Mutating a minibinder against a Mytilus ankyrin repeat protein

The target was an ankyrin repeat domain-containing protein from Mytilus galloprovincialis.

Target sequence: MSFLTKCKETFNCLKNLSSASKYKVNDEEELLFASINQGNFKMAKILIDGKMNVNWRDYSDSTPLITICRTTTRNQENDDIVGFAQFLLDRGADLHLTDIYGKCAFDYADGNSLKRVIELFKEYNEA

Starting binder sequence: SDEPDGGATFKQLKILAKYMLNYGESLLKEDPDNKEDQEVVKVLKKMMKAKSKKELWKLFVKAFN

Modelled complex:
Amino acid sequence: MSFLTKCKETFNCLKNLSSASKYKVNDEEELLFASINQGNFKMAKILIDGKMNVNWRDYSDSTPLITICRTTTRNQENDDIVGFAQFLLDRGADLHLTDIYGKCAFDYADGNSLKRVIELFKEYNEA
Amino acid sequence: SDEPDGGATFKQLKILAKYMLNYGESLLKEDPDNKEDQEVVKVLKKMMKAKSKKELWKLFVKAFN
Repeated sequence: MSFLTKCKETFNCLKNLSSASKYKVNDEEELLFASINQGNFKMAKILIDGKMNVNWRDYSDSTPLITICRTTTRNQENDDIVGFAQFLLDRGADLHLTDIYGKCAFDYADGNSLKRVIELFKEYNEA
Repeated sequence: SDEPDGGATFKQLKILAKYMLNYGESLLKEDPDNKEDQEVVKVLKKMMKAKSKKELWKLFVKAFN
């Protein structure tokens, strides 16, 4: 997909971006995590490829990788979810960072039975 | 052709344009002769200078229509 097409699709998806978080956060954090929580991975990928920190910590010390593992149920694990997890790891997402509850992405993926994401994590740990 | 009436604020749109511009500039570093990417980067630079949501969206529509 060309850079032009990525820009067009991302801007056209903005009309569906939900309202701001109930917490006061900076606008960059809000945009990144709102895109992830709404499954708008095209926007999230452009933000990260535009040099936003792949290990950005939200107000609960969650990262993009922790967020997708925490918020995805077993029935929601699909190619887009696994592909986004792969994208994050390829850009240096840190599997060992923990949120305010002391849980890392592995802990959430295991707790939510995200089998394909767990296999992906094991491959990255062994490399 | 429709104007955006979603939840994204003007500030959020400019942040998105900022990071799109950063990405586009990295692509041009790898392939500097890409004419399409050069034009997209030129538009994004104009969007960074926009003073309103309507101006920003008009620049987008004009360039990508």

All structures and binding outcomes described here were predicted by computer, and none was measured.

Trial 1. Once M20F was made, the predicted interaction with the target was undermined, and the starting design remained the running best. The methionine, in binder helix 1, had rested against target C7, T10, F11 and I46. Phenylalanine kept these partners and also reached target F3 and K6, so the contacts alone did not explain the decline. A rigid ring may have fitted this space less comfortably than a flexible chain.

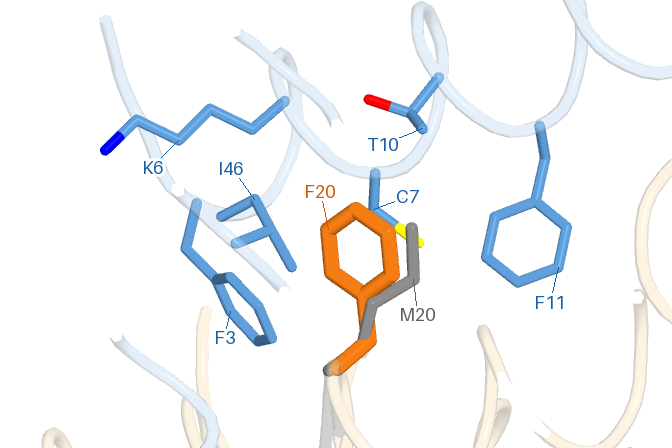
M20F beside target F3, K6, C7, T10, F11 and I46, with the old side chain in gray, the new one in orange and target residues in blue. Dashes in these pictures mark polar contacts in a single prediction; only those that persist from model to model count as bonds in the text.

Trial 2. Y19D+L44F likely disfavored complex formation, by a large predicted margin. Y19 in helix 1 had hydrogen-bonded to target E28 and lain against target L47, G50, K51 and M52, while L44 in helix 2 met target F3. The variant could not be placed reliably on the target. Aspartate would bring a short, negative side chain toward a glutamate, a plausible penalty, although crowding by the new phenylalanine could also have contributed.

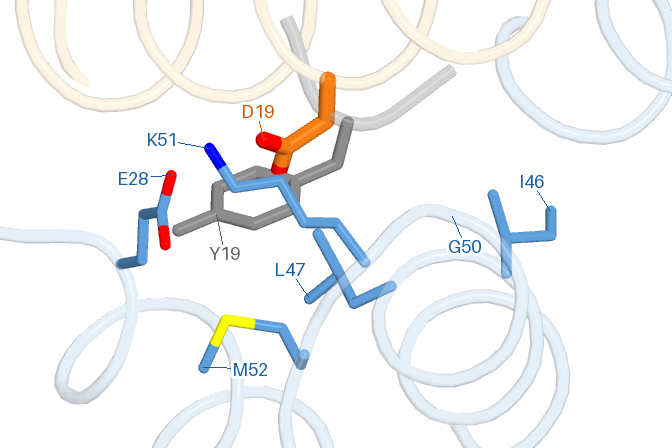
Y19D with target E28, I46, L47, G50, K51 and M52.

Trial 3. Computed ranking placed Q12Y above the running best, and the mutation was carried forward. Glutamine at this helix 1 position had only grazed target L17 and L31. Tyrosine settled against target L14, L17, E30 and L31 and hydrogen-bonded to E30, which also gained a salt bridge from binder K11. Target F11 gained binder L44 and F64 as neighbors and lost W57. A ring tipped with a hydroxyl seemed to suit this patch of leucines bordered by an acid, at least in this version of the binder.

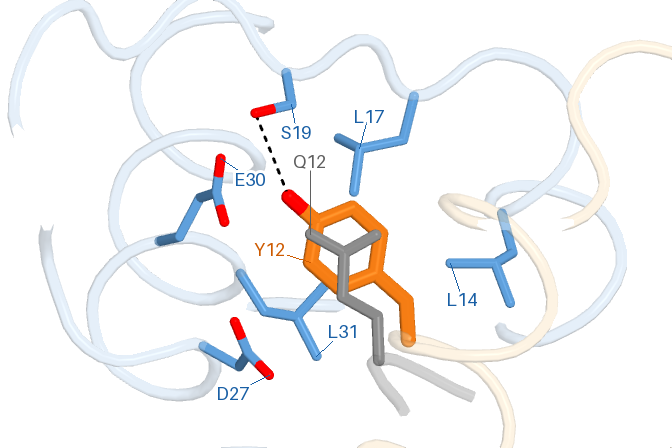
Q12Y with target L14, L17, S19, D27, E30 and L31.

Trial 4. What Y23F produced was essentially unaltered predicted binding, and the running best kept its tyrosine. Removing the hydroxyl from this helix 1 residue cost a hydrogen bond to target K6, but the ring still lay against target F3, I46 and D49. The bond therefore appeared to add little, as often happens when water can satisfy the same polar groups.

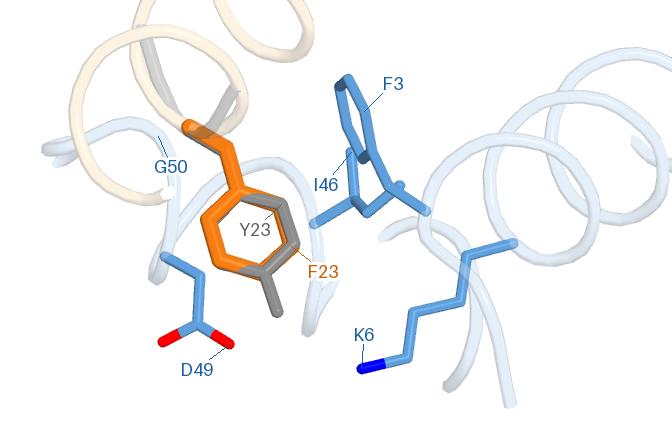
Y23F with target F3, K6, I46, D49 and G50.

Trial 5. With A8V+Y19R+D37N, predicted affinity improved over the running best, and all three mutations were kept. Arginine replaced the tyrosine's hydrogen bond to target E28 with a salt bridge, stayed against target L47, G50 and M52, and hydrogen-bonded to the backbone of target G50 and K51. In the loop before helix 1, V8 touched target S19, whereas alanine had lacked a steady partner. In helix 2, N37 met target F3 as aspartate had. Arginine's combination of charge and hydrogen-bond donors offered the most evident explanation, but the trial did not isolate it.

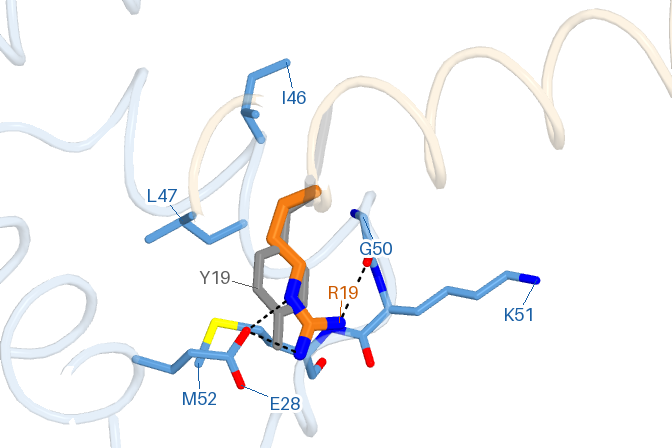
Y19R with target E28, I46, L47, G50, K51 and M52.

Trial 6. Once G7A+Y12Q was introduced, the modelled interaction was strengthened, giving a new running best. The contacts did not account for this. Loop position 7 had no lasting target contact before or after, and the restored Q12 met only target L31, giving up the tyrosine's broader coverage and its hydrogen bond to target E30. Alanine may have stiffened the loop, or the mutations of trial 5 may have made the tyrosine less useful.

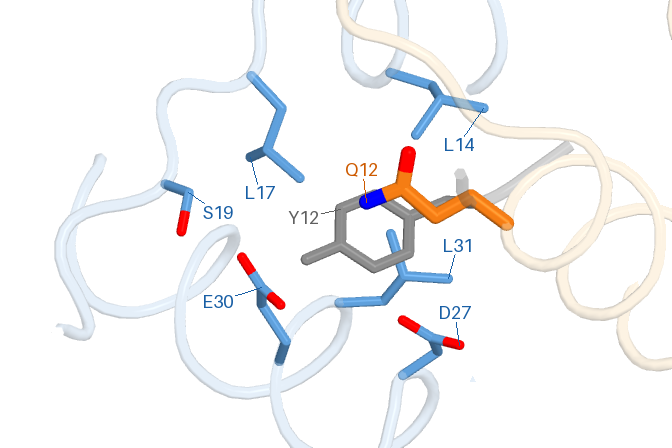
Y12Q with target L14, L17, S19, D27, E30 and L31.

Trial 7. N37Q+L44S was predicted to disfavor complex formation strongly. Both helix 2 positions had contacted target F3. Glutamine still did, but serine made no steady contact with the target. In helix 1, R19 lost its hydrogen bond to the backbone of target K51, M20 lost target T10, and L16 exchanged target L14 for F11. Replacing a leucine with a small polar residue probably loosened the hydrophobic packing, though a cost from N37Q could not be excluded.

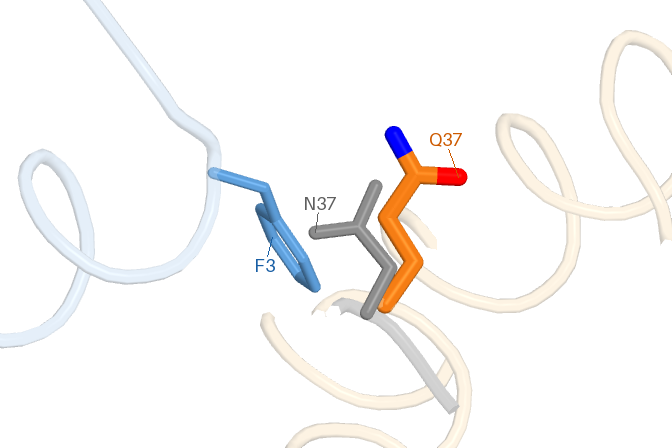
N37Q with target F3.

Trial 8. The calculation placed L13M+R19E far below the running best and yielded no dependable arrangement of the complex. L13 in helix 1 had only brushed target F11 and L14, whereas R19 had engaged both target E28 and the backbone of target G50 and K51. Glutamate would be expected to repel E28 and could not donate those hydrogen bonds. This agreed with trial 2, although neither acidic replacement was tried alone.

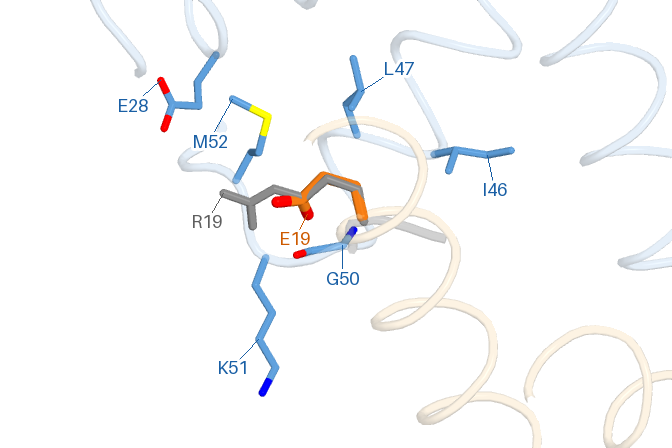
R19E with target E28, I46, L47, G50, K51 and M52.

Trial 9. What K18S+V41I+F64M produced was much weaker predicted binding. Serine in helix 1 gave up the salt bridge from K18 to target E28, while position 41 in helix 2 remained at the fringe of target F3. In helix 3, F64 had spanned target L4, C7, K8 and F11. Methionine retained only L4 and K8, adding a backbone hydrogen bond to the latter. The lost charge pair, the reduced hydrophobic cover or both could have been responsible.

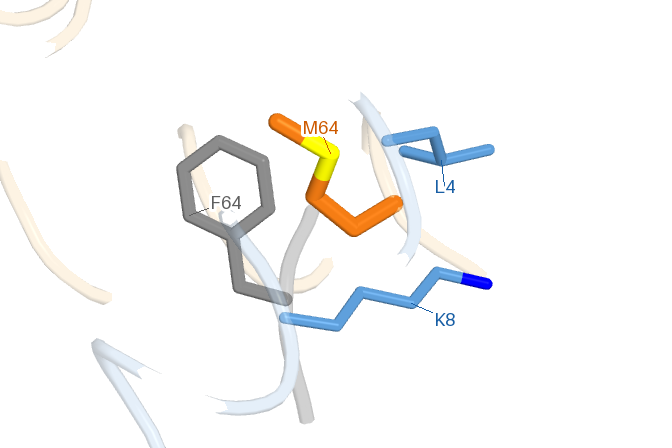
F64M with target L4 and K8, the old binder superimposed on the new pose.

Trial 10. With R19K+Y23W+F64D, predicted affinity was greatly diminished versus the running best. No trustworthy binding geometry emerged, leaving only the former contacts as a guide. Aspartate would put a charge where F64 had covered target L4, C7 and F11, a cost that nearby target K8 might not repay. Tryptophan might crowd the site beside target F3 and I46, and lysine might not reproduce arginine's bonds to the target backbone.

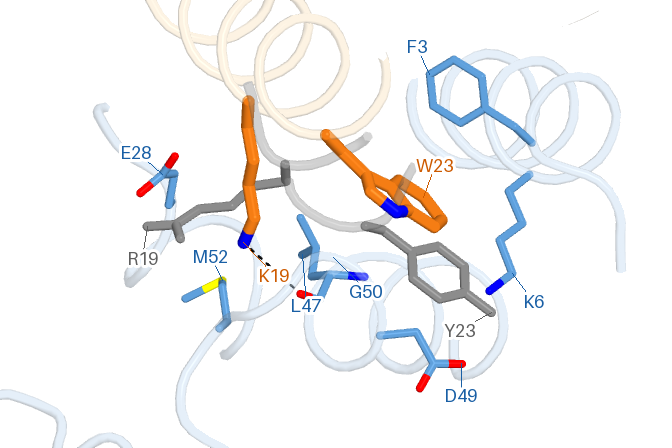
R19K+Y23W with target F3, K6, E28, L47, D49, G50 and M52.

Trial 11. Once L16T+Y23W+L27A was made, the predicted interaction was severely undermined, and the binder's position became uncertain. All three sites lay in helix 1, where L16 had contacted target T10 and L14, and Y23 and L27 had both met target F3. Shortening the leucines while enlarging the ring presumably spoiled the fit of this face. Y23W again came with other mutations, so its own effect stayed unknown.

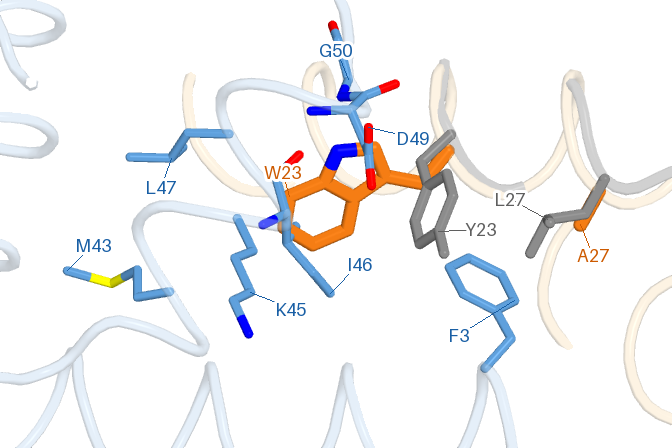
Y23W+L27A with target F3, M43, K45, I46, L47, D49 and G50, the variant superimposed on the earlier design's pose.

Trial 12. R19S+N22Y likely disfavored complex formation, and the computed drop was large. Serine reached only target L47, forfeiting arginine's salt bridge to target E28 and its hydrogen bonds to the target backbone. One turn along helix 1, tyrosine stayed against target G50 and K51 but lacked asparagine's bond to the G50 backbone. The result suggested that this end of a target helix needed hydrogen-bond partners as well as surface contact.

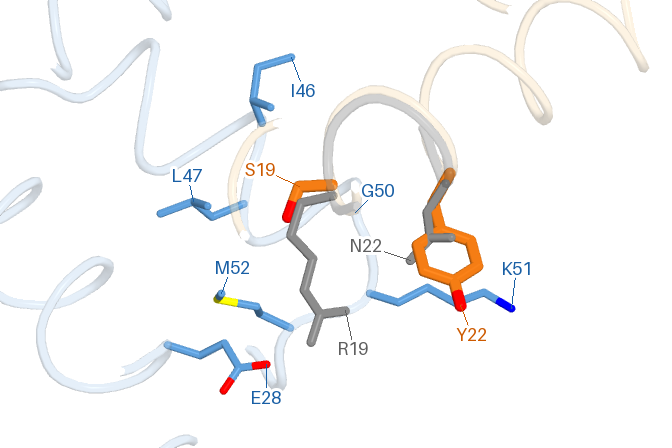
R19S+N22Y with target E28, I46, L47, G50, K51 and M52.

Trial 13. Modelling of R19K against the target placed it below the running best. Lysine preserved the salt bridge to target E28 and the contacts with target L47, G50 and M52. It did not hydrogen-bond to the backbone of target G50 and K51, however, and neighboring binder K18 lost its own bridge to E28. This single mutation implied that positive charge was only part of arginine's value, probably because its broad guanidinium group can reach several acceptors at once.

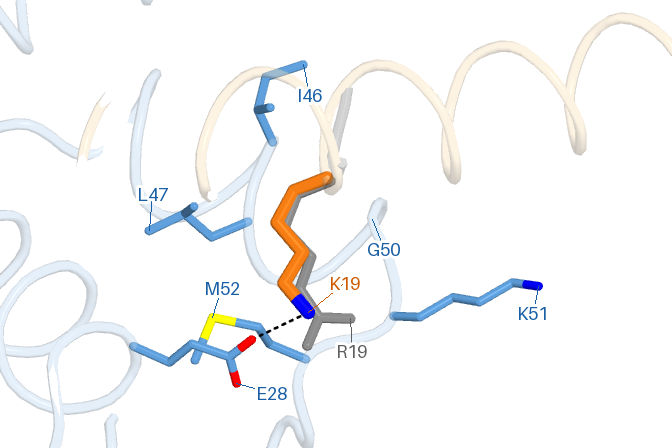
R19K with target E28, I46, L47, G50, K51 and M52.

Trial 14. What Q12W+K18R produced was far weaker predicted binding, with no well-defined complex to inspect. In helix 1, Q12 had touched target L31 and K18 had paired with target E28. Since tyrosine had helped at position 12 in trial 3, an aromatic ring as such was unlikely to be the problem. The larger indole or the altered shape of the cation may have fitted poorly, but the cause remained unresolved.

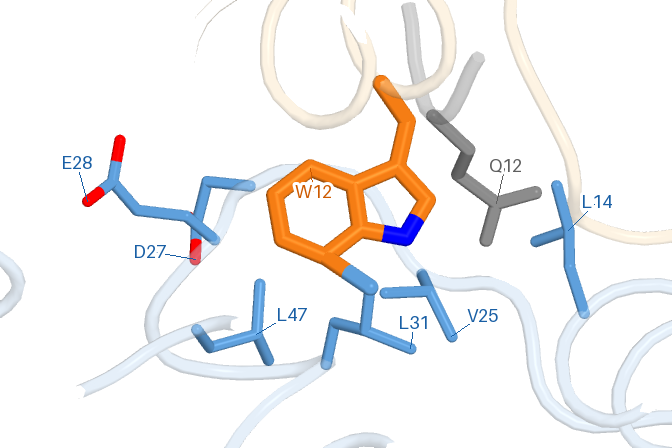
Q12W with target L14, V25, D27, E28, L31 and L47.

Trial 15. With L27N+E36M, expected affinity fell far short of the running best, and the new contacts could not be assigned with confidence. L27 in helix 1 had leaned on target F3, and E36 in helix 2 on target L4. A polar amide would be a poor substitute for leucine beside a phenyl ring. Methionine seemed compatible with target L4, but it removed a charge from the binder and may have carried its own cost.

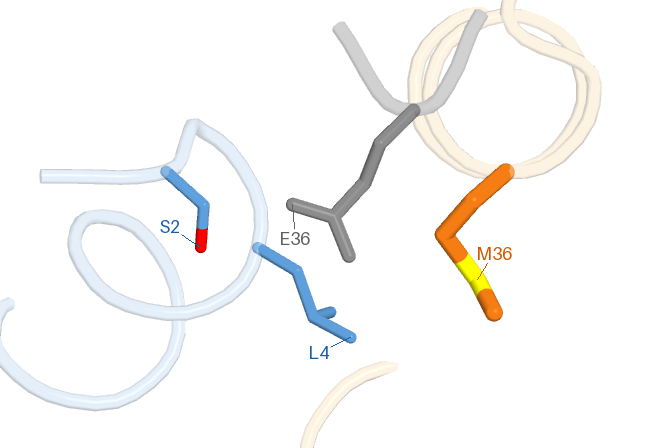
E36M with target S2 and L4.

Trial 16. Once F60V was made, the computed interaction was greatly undermined. Valine in helix 3 still touched target F11, as phenylalanine had, but binder W57 and V61 lost their contacts with that ring, and binder N65 lost its hydrogen bond to target K15. New contacts from binder L16 and M20 to F11 did not compensate. The large aromatic side chain probably helped seat helix 3 against the target.

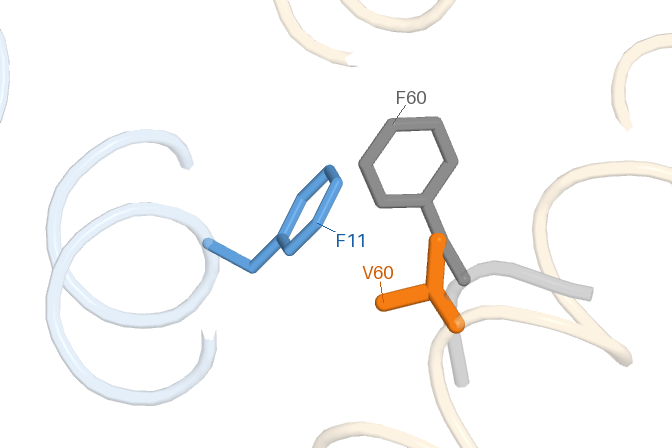
F60V with target F11.

The best design overall came from trial 6 and was predicted to bind far better than the start. It carried G7A+A8V+Y19R+D37N, with position 12 returned to glutamine.

Final binder sequence: SDEPDGAVTFKQLKILAKRMLNYGESLLKEDPDNKENQEVVKVLKKMMKAKSKKELWKLFVKAFN

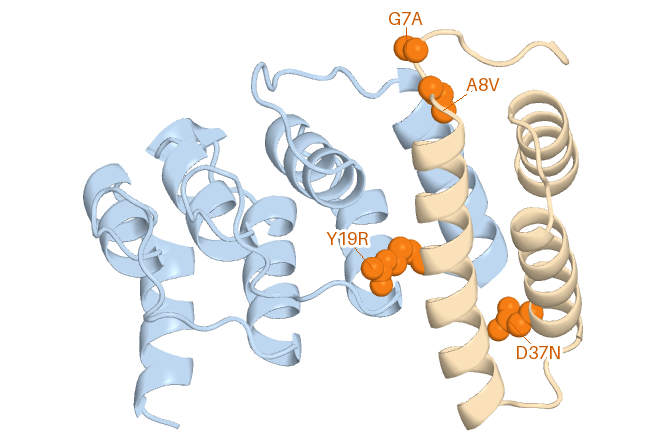
The whole final complex, with the target in pale blue, the binder in pale orange and the side chains that differ from the start as orange spheres.

The predictions favored a binder that served two kinds of surface. At the polar site formed by target E28 and the backbone of G50 and K51, they favored arginine at binder position 19, supplying both charge and hydrogen bonds, with K18 and N22 retained beside it. Lysine was an inferior substitute at 19, and every variant with an acid or serine there fared much worse, though always alongside another mutation.

Along the hydrophobic face running from target F3 through F11 to L14, the predictions favored substantial nonpolar side chains. Single mutations supported phenylalanine over valine at binder position 60, methionine over phenylalanine at 20, and either tyrosine or phenylalanine at 23. Combined mutations suggested, less directly, keeping leucines at 16, 27 and 44 and phenylalanine at 64, avoiding small or polar replacements at those sites, and treating tryptophan at 12 or 23 with caution.